# Mutations at the interface between a nanobody and a cytoplasmic protein

A tryptophan on a loop marks the binding site of the target, a cytoplasmic protein. The site also includes a helical stretch that mixes charged and hydrophobic side chains.

Target sequence: MQTFLPYADFEKTAKCLDWRRLGNQRVEAMLIIKNLEGERDSWYHHPAVQMWRGYIDALKLYFNVISKEWEHRGFEHNLGYYDVDSEQMEFPPWLGDELFHKSHKSNLLRKDPDFYSQYGWDVPADLDYVWPIEQNR

Starting nanobody (VHH) sequence: EVQLVESGGGLVQPGGSLRLSCAASGRTDDIYFMGWFRQAPGQEREFVALIRWDDGDTDYSDSAKGRFTISRDNAKNTVYLQMNSLKPEDTGVYFCAALEVRHSDKLYWGQGTQVTVSS

Predicted complex (target, then binder):
């Protein structure tokens, strides 16, 4: 379970994902949003859910951007869209962390090396995810 | 369209075990998850367990945790629900479900299989 972010920019992320990751990320983000809103308590402790705590509106923006790219590619989108005010939005502090985004590139290269090799990411394909929920002092 | 066929339901004594199976056919390449829901008479259909098709990550309801195990056979597009330590409150119709995400964004349902836990 993951919200893929090879880049901090949500639109750039959406445009780089292969069709399978892109389509699945719509559902993944929606399920995390539902968990954070208290509609589900499953995966409550999962780091992919916890890292968006306090930033549901940013995750809703991510969902909308991913879903717009899905439709732009000619696929049907039947999950709807969220109303968000992007002008006053707060983004998570981990967004833009180079090690975080590098770990996501690594995972994507592992999932589909033929597709993701086109981007020339200088990243090994065997890195573990960086989960920003652990705070070092 | 996705078609789902459940099997393995039946009558079992309290404390017993059952294994449900669900085979998916048709447009199965784009399944996001498969899972199990159940419905007792006069109740709403409730979530039991799911497994994500891409990475195999699992999720369980509180009532299923520790007693039920969902697993998959990707080659056969089949999921299994191993139900142990069954209780009378587990009685109901168990439905297989699959979420298809490329063409429809629709949740598909099987016909259901009856599970009855009684002495």
């Amino acid at each position: 379970m993951q919200t893929f972010l090879p880049y901090a920019d949500f639109e750039k992320t959406a445009k780089c994902l292969d069709w399978r990751r892109l389509g699945n990320q719509r559902v993944e983000a929606m399920l995390i949003i539902k968990n954070l809103e208290g509609e589900r308590d499953s995966w409550y402790h999962h780091p992919a859910v916890q890292m968006w705590r306090g930033y549901i509106d940013a995750l809703k923006l991510y969902f909308n951007v991913i879903s717009k790219e899905w439709e732009h590619r000619g696929f049907e989108h039947n999950l709807g869209y969220y109303d968000v005010d992007s002008e006053q939005m707060e983004f998570p502090p981990w967004l833009g962390d180079e090690l975080f985004h590098k770990s996501h590139k690594s995972n994507l290269l592992r999932k589909d090396p033929d597709f993701y090799s086109q981007y020339g990411w200088d990243v090994p394909a065997d890195l573990d995810y960086v989960w920003p929920i652990e705070q070092n002092r | 369209e996705v078609q789902l066929v459940e099997s393995g339901g039946g009558l079992v004594q309290p404390g017993g075990s059952l294994r449900l199976s669900c085979a998916a056919s048709g447009r199965t390449d784009d399944i996001y998850f498969m899972g199990w829901f159940r419905q007792a008479p006069g109740q709403e259909r409730e979530f039991v367990a799911l497994i994500r098709w891409d990475d195999g990550d699992t999720d369980y309801s509180d009532s299923a945790k520790g007693r039920f195990t969902i697993s998959r056979d990707n080659a056969k597009n089949t999921v299994y629900l191993q139900m142990n330590s069954l209780k009378p409150e587990d009685t109901g119709v168990y439905f297989c479900a699959a979420l298809e995400v490329r063409h429809s964004d629709k949740l598909y349902w099987g016909q259901g299989t009856q599970v009855t836990v009684s002495s």

Numbering is sequential along each chain, with no antibody scheme applied. All structures and binding outcomes here are computed, not measured.

Initially, the binder's CDR2 meets the loop tryptophan, Trp43, along with target Met1 and several charged residues. CDR1 lies against the target helix around Asn24 and Glu28, while CDR3 reaches target Arg26 and the loop carrying Asn78. Each trial mutates the working design, the best binder so far.

## Trial 1

With leucine in place of Asp30, valine in place of Tyr32 and isoleucine in place of Leu99, predicted affinity is reduced. Leu30 still rests on target Trp19, but Val32 loses tyrosine's contact with target Leu31 and hydrogen bond to Glu28, and Ile99 only grazes the helix. The binder shifts and sheds several CDR3 contacts. Poorer coverage of the helix may be responsible.

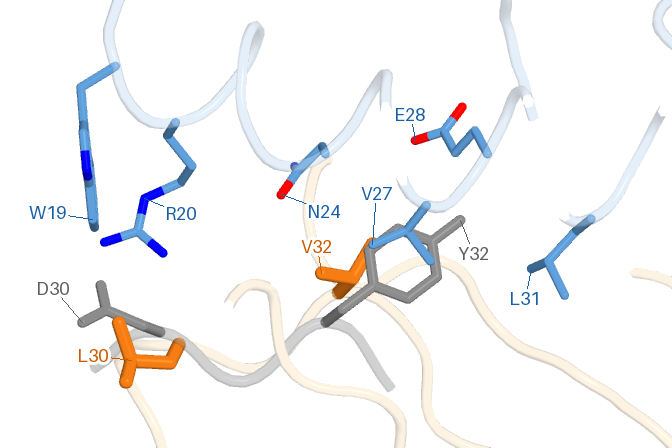
Valine in place of Tyr32 and leucine in place of Asp30 near target Trp19, Glu28 and Leu31, with old side chains gray, new ones orange and target residues blue. Dashes in these pictures mark polar contacts in a single prediction; a bond that most other predictions lack is treated as absent in the text.

## Trial 2

The variant with tryptophan in place of Tyr32, tyrosine in place of Asp57 and glutamate in place of Asp59 is predicted to be strongly affinity-lowering. No reliable binding orientation emerges. Tyr32 had fitted against the target helix and Asp59 against target Ser42 and Trp43, so larger side chains may crowd these surfaces.

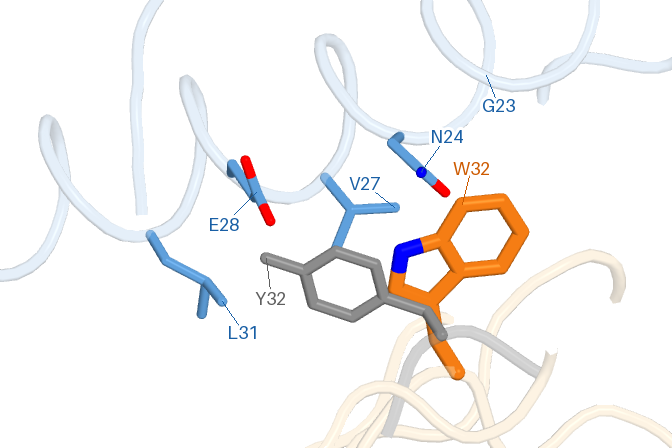
Tryptophan in place of Tyr32, with target Asn24, Val27, Glu28 and Leu31.

## Trial 3

Carrying phenylalanine in place of Tyr32 and serine in place of Arg52, the binder is expected to associate far less readily than the working design. The mutations remove both polar partners of target Glu28, and serine offers little to pack against target Met1 and Trp43. The modelled complex is too uncertain to show which change matters.

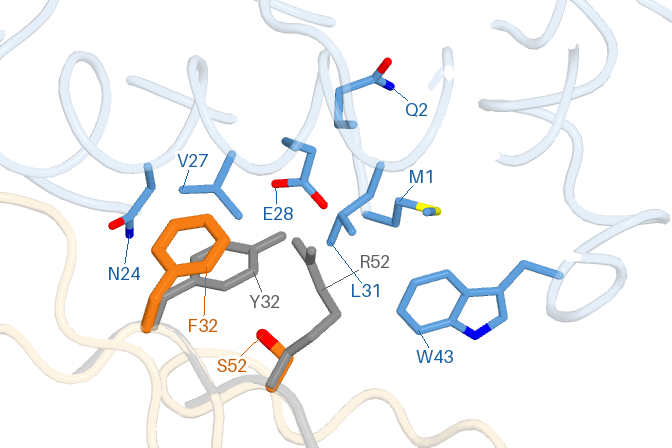
Phenylalanine in place of Tyr32 and serine in place of Arg52, overlaid on the earlier pose near target Glu28 and Trp43.

## Trial 4

The binder receives phenylalanine in place of Arg52, serine in place of Asp57 and arginine in place of Ser104. What follows for predicted binding is severe impairment. Arg52 had paired with target Glu28, Asp57 made only glancing contacts, and the Ser104 backbone bonded to target Asn78. The variant cannot be placed reliably, leaving the cause open.

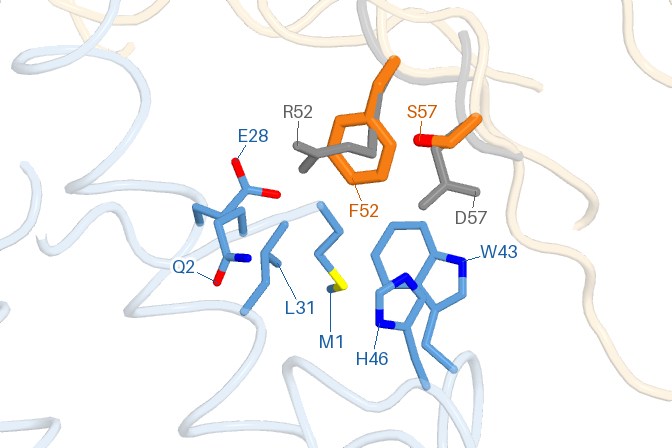
Phenylalanine in place of Arg52 and serine in place of Asp57, overlaid on the earlier pose near target Met1, Glu28 and Trp43.

## Trial 5

With phenylalanine in place of Tyr32, isoleucine in place of Arg52 and serine in place of Asp57, computed affinity falls sharply. The new side chains cannot supply the original hydrogen bond and salt bridge to target Glu28. However, there is no dependable complex to inspect, and no single mutation can be blamed.

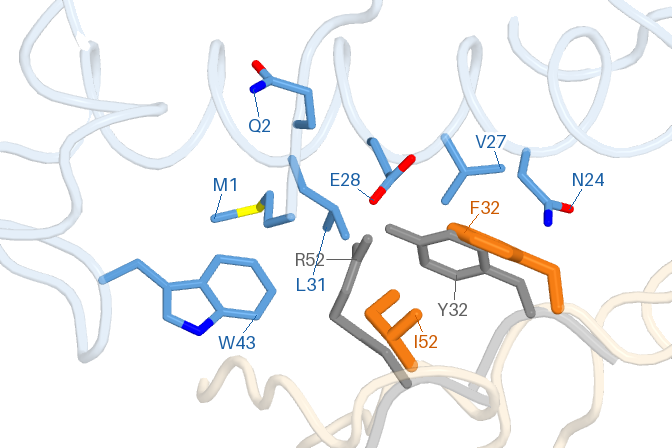
Phenylalanine in place of Tyr32 and isoleucine in place of Arg52, with target Met1, Glu28 and Trp43.

## Trial 6

Combining aspartate in place of Tyr32, glutamine in place of Asp54 and glutamate in place of Asp57 is modelled as strongly affinity-lowering. The bound arrangement is unresolved. Electrostatics could explain the loss: Asp54 had formed salt bridges with target Arg21 and Lys111, and an acid now replaces the ring beside target Glu28.

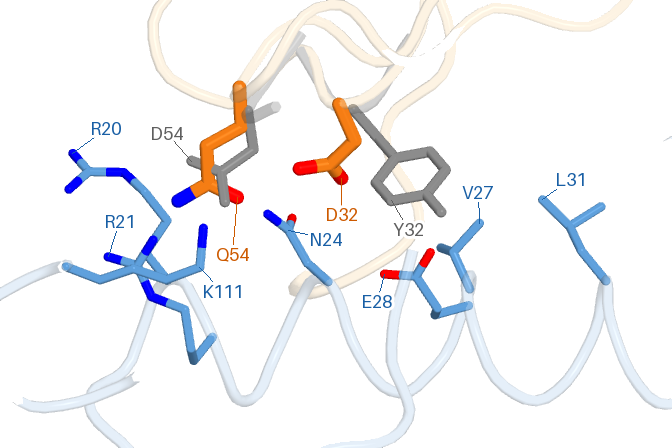
Aspartate in place of Tyr32 and glutamine in place of Asp54, overlaid on the earlier pose near target Arg21, Glu28 and Lys111.

## Trial 7

A binder with threonine in place of Asp30, methionine in place of Arg102 and threonine in place of Asp105 is predicted to associate about as readily as the working design. Thr30 and Met102 preserve the earlier packing, and Met102 adds target Trp70. Thr105 hydrogen-bonds to target Arg26 where aspartate made a salt bridge, and binder Ser104 loses its bond to target Asn78. Gains and losses may cancel, and the mutations are not kept.

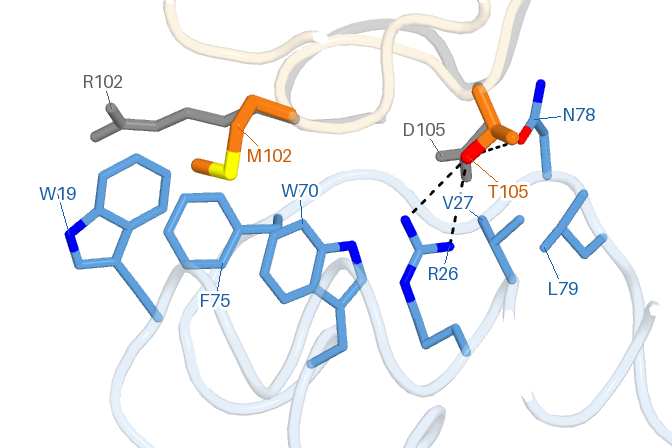
Threonine in place of Asp105 and methionine in place of Arg102, with target Trp19, Arg26, Trp70 and Asn78.

## Trial 8

The binder takes isoleucine in place of Leu50 and leucine in place of Ser104, and the computed effect is impaired binding. Ile50 still meets target Trp43, while Leu104 packs against target Val27 and Leu79. Position 104 loses its backbone bond to target Asn78, however, and binder Asp105 loses its salt bridge to target Arg26. The new packing may not repay these polar losses.

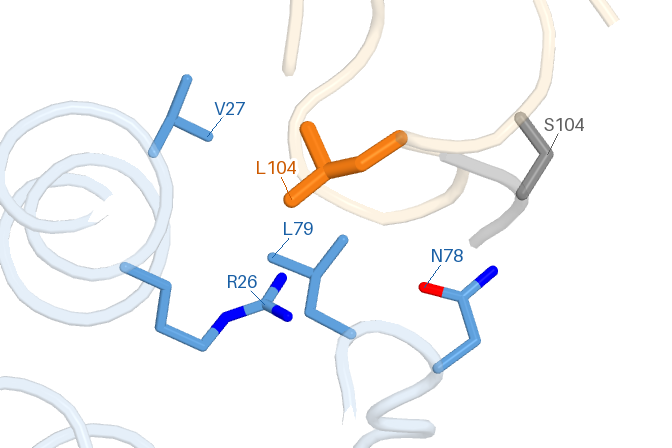
Leucine in place of Ser104 near target Arg26, Val27, Asn78 and Leu79, with the old binder overlaid on the new pose.

## Trial 9

With isoleucine in place of Arg52 as the only mutation, predicted affinity improves. Isoleucine keeps the packing against target Met1 and Trp43 but gives up the salt bridge to Glu28, which now lies near the like charge of binder Asp55. These contacts do not explain the gain, although a compact hydrophobic side chain may suit the tryptophan surface. This variant replaces the starting sequence as the working design.

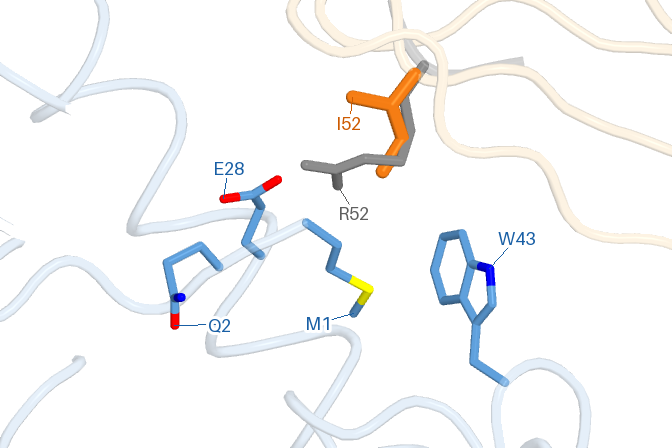
Isoleucine in place of Arg52, with target Met1, Glu28 and Trp43.

## Trial 10

The variant with isoleucine in place of Val101 and glycine in place of Ser104 is predicted to be affinity-enhancing. Their backbone hydrogen bonds, to target Arg26 and Asn78 respectively, both survive, and the larger Ile101 adds packing against target Gly23 and Trp70. Better filling of this surface could help, as could glycine's backbone freedom. Both mutations are carried forward.

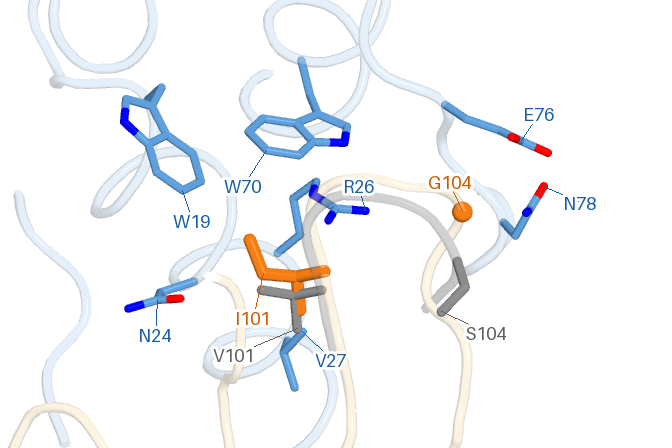
Isoleucine in place of Val101 and glycine in place of Ser104, with target Arg26, Trp70 and Asn78.

## Trial 11

With phenylalanine in place of Tyr32, the binder is expected to associate about as readily as the working design. The ring still covers target Asn24, Val27, Glu28 and Leu31, although the hydrogen bond to Glu28 disappears. The hydroxyl therefore seems dispensable in this background. The working design is unchanged.

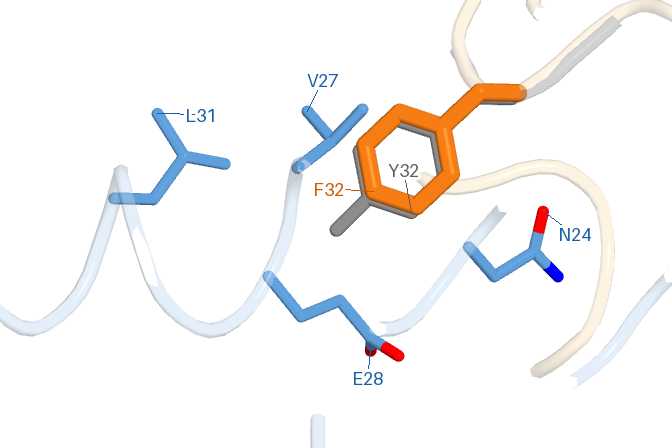
Phenylalanine in place of Tyr32, with target Asn24, Val27, Glu28 and Leu31.

## Trial 12

The binder receives tyrosine in place of Thr58, with no net effect on modelled binding. Both residues hydrogen-bond to target Trp43 through their backbone, which probably explains why the side chain matters little. Threonine is retained.

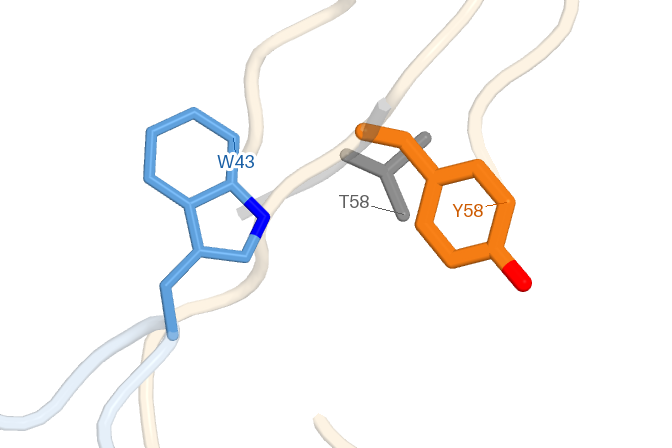
Tyrosine in place of Thr58, with target Trp43.

## Trial 13

With isoleucine in place of Asp57 and asparagine in place of Asp105, predicted affinity is greatly reduced. Ile57 trades a hydrogen bond to the target Met1 backbone for packing against Met1 and Trp43. Asn105 holds target Arg26 by a hydrogen bond instead of a salt bridge and loses the bond to Asn78. Binder Asp54 also loses its salt bridge to target Lys111. These combined polar losses plausibly explain the drop.

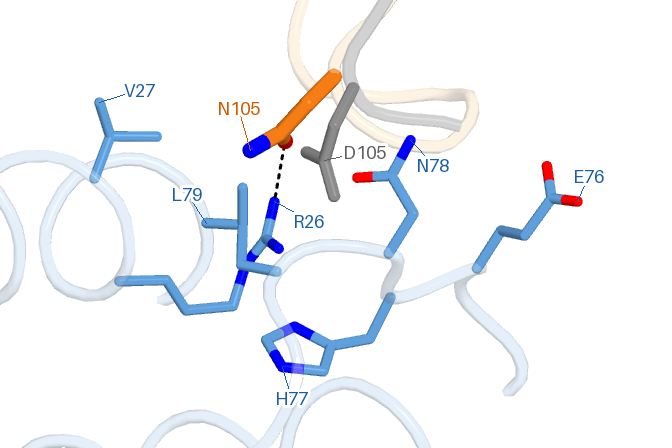
Asparagine in place of Asp105, with target Arg26, Asn78 and Leu79.

## Trial 14

Tyrosine in place of Ile52 is computed to be strongly affinity-lowering. It hydrogen-bonds to target Glu28 but gives up the packing against Trp43. The binder moves, and although some new contacts form, its Tyr32 loses contact with target Val27 and its bond to Glu28. The added ring may be too bulky for the earlier arrangement. Ile52 stays.

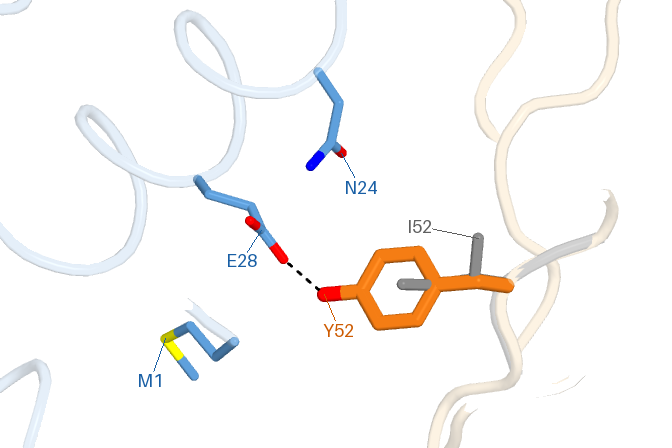
Tyrosine in place of Ile52 near target Met1, Asn24 and Glu28, with the old binder overlaid on the new pose.

## Trial 15

A binder with phenylalanine in place of Tyr32, glycine in place of Phe33 and serine in place of Asp57 is predicted to associate more readily than the working design. Phe32 keeps the helix packing, Ser57 keeps the bond to the target Met1 backbone, and binder Ile101 gains contact with target Asn24. Position 33 has no stable target contact before or after. Since Phe32 alone was neutral, the gain probably involves the other mutations, though the contacts do not show how. All three are kept.

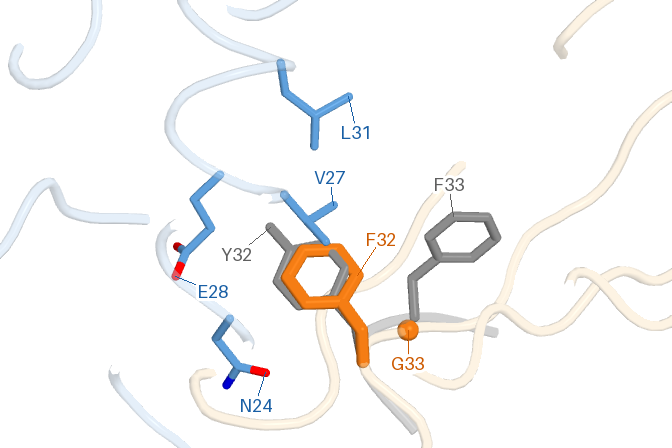
Phenylalanine in place of Tyr32 and glycine in place of Phe33, with target Asn24, Val27, Glu28 and Leu31.

## The resulting design and the target's preferences

The best design comes from trial 15 and is predicted to bind far better than the starting nanobody. It carries Phe32, Gly33, Ile52, Ser57, Ile101 and Gly104.

Final sequence: EVQLVESGGGLVQPGGSLRLSCAASGRTDDIFGMGWFRQAPGQEREFVALIIWDDGSTDYSDSAKGRFTISRDNAKNTVYLQMNSLKPEDTGVYFCAALEIRHGDKLYWGQGTQVTVSS

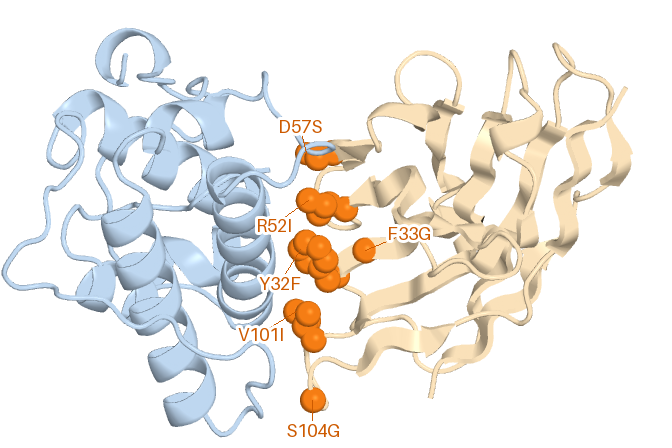
The whole final complex, with the target pale blue, the binder pale orange and side chains that differ from the start as orange spheres.

Background matters: Phe32, Ile52 and Ser57 together sharply lower predicted affinity in trial 5, yet all belong to the best design.

The predictions favor phenylalanine or tyrosine at binder position 32 against the target helix, and isoleucine at 52 alongside binder Leu50 against target Trp43. In CDR3, they favor Ile101 paired with Gly104, preserving backbone bonds to target Arg26 and Asn78. Around this packing, the best models keep polar anchors: binder Asp54 with target Arg21 and Lys111, binder Asp105 with target Arg26, and a small polar residue at 57 for the target Met1 backbone. Threonine at 105 is tolerated in one combination, and position 58 accepts tyrosine.

The predictions disfavor tyrosine at 52. Less certainly, because these mutations appear only in combinations, they also disfavor removing or enlarging the ring at 32, adding bulk at 104, and turning the acids at 54 or 105 into amides.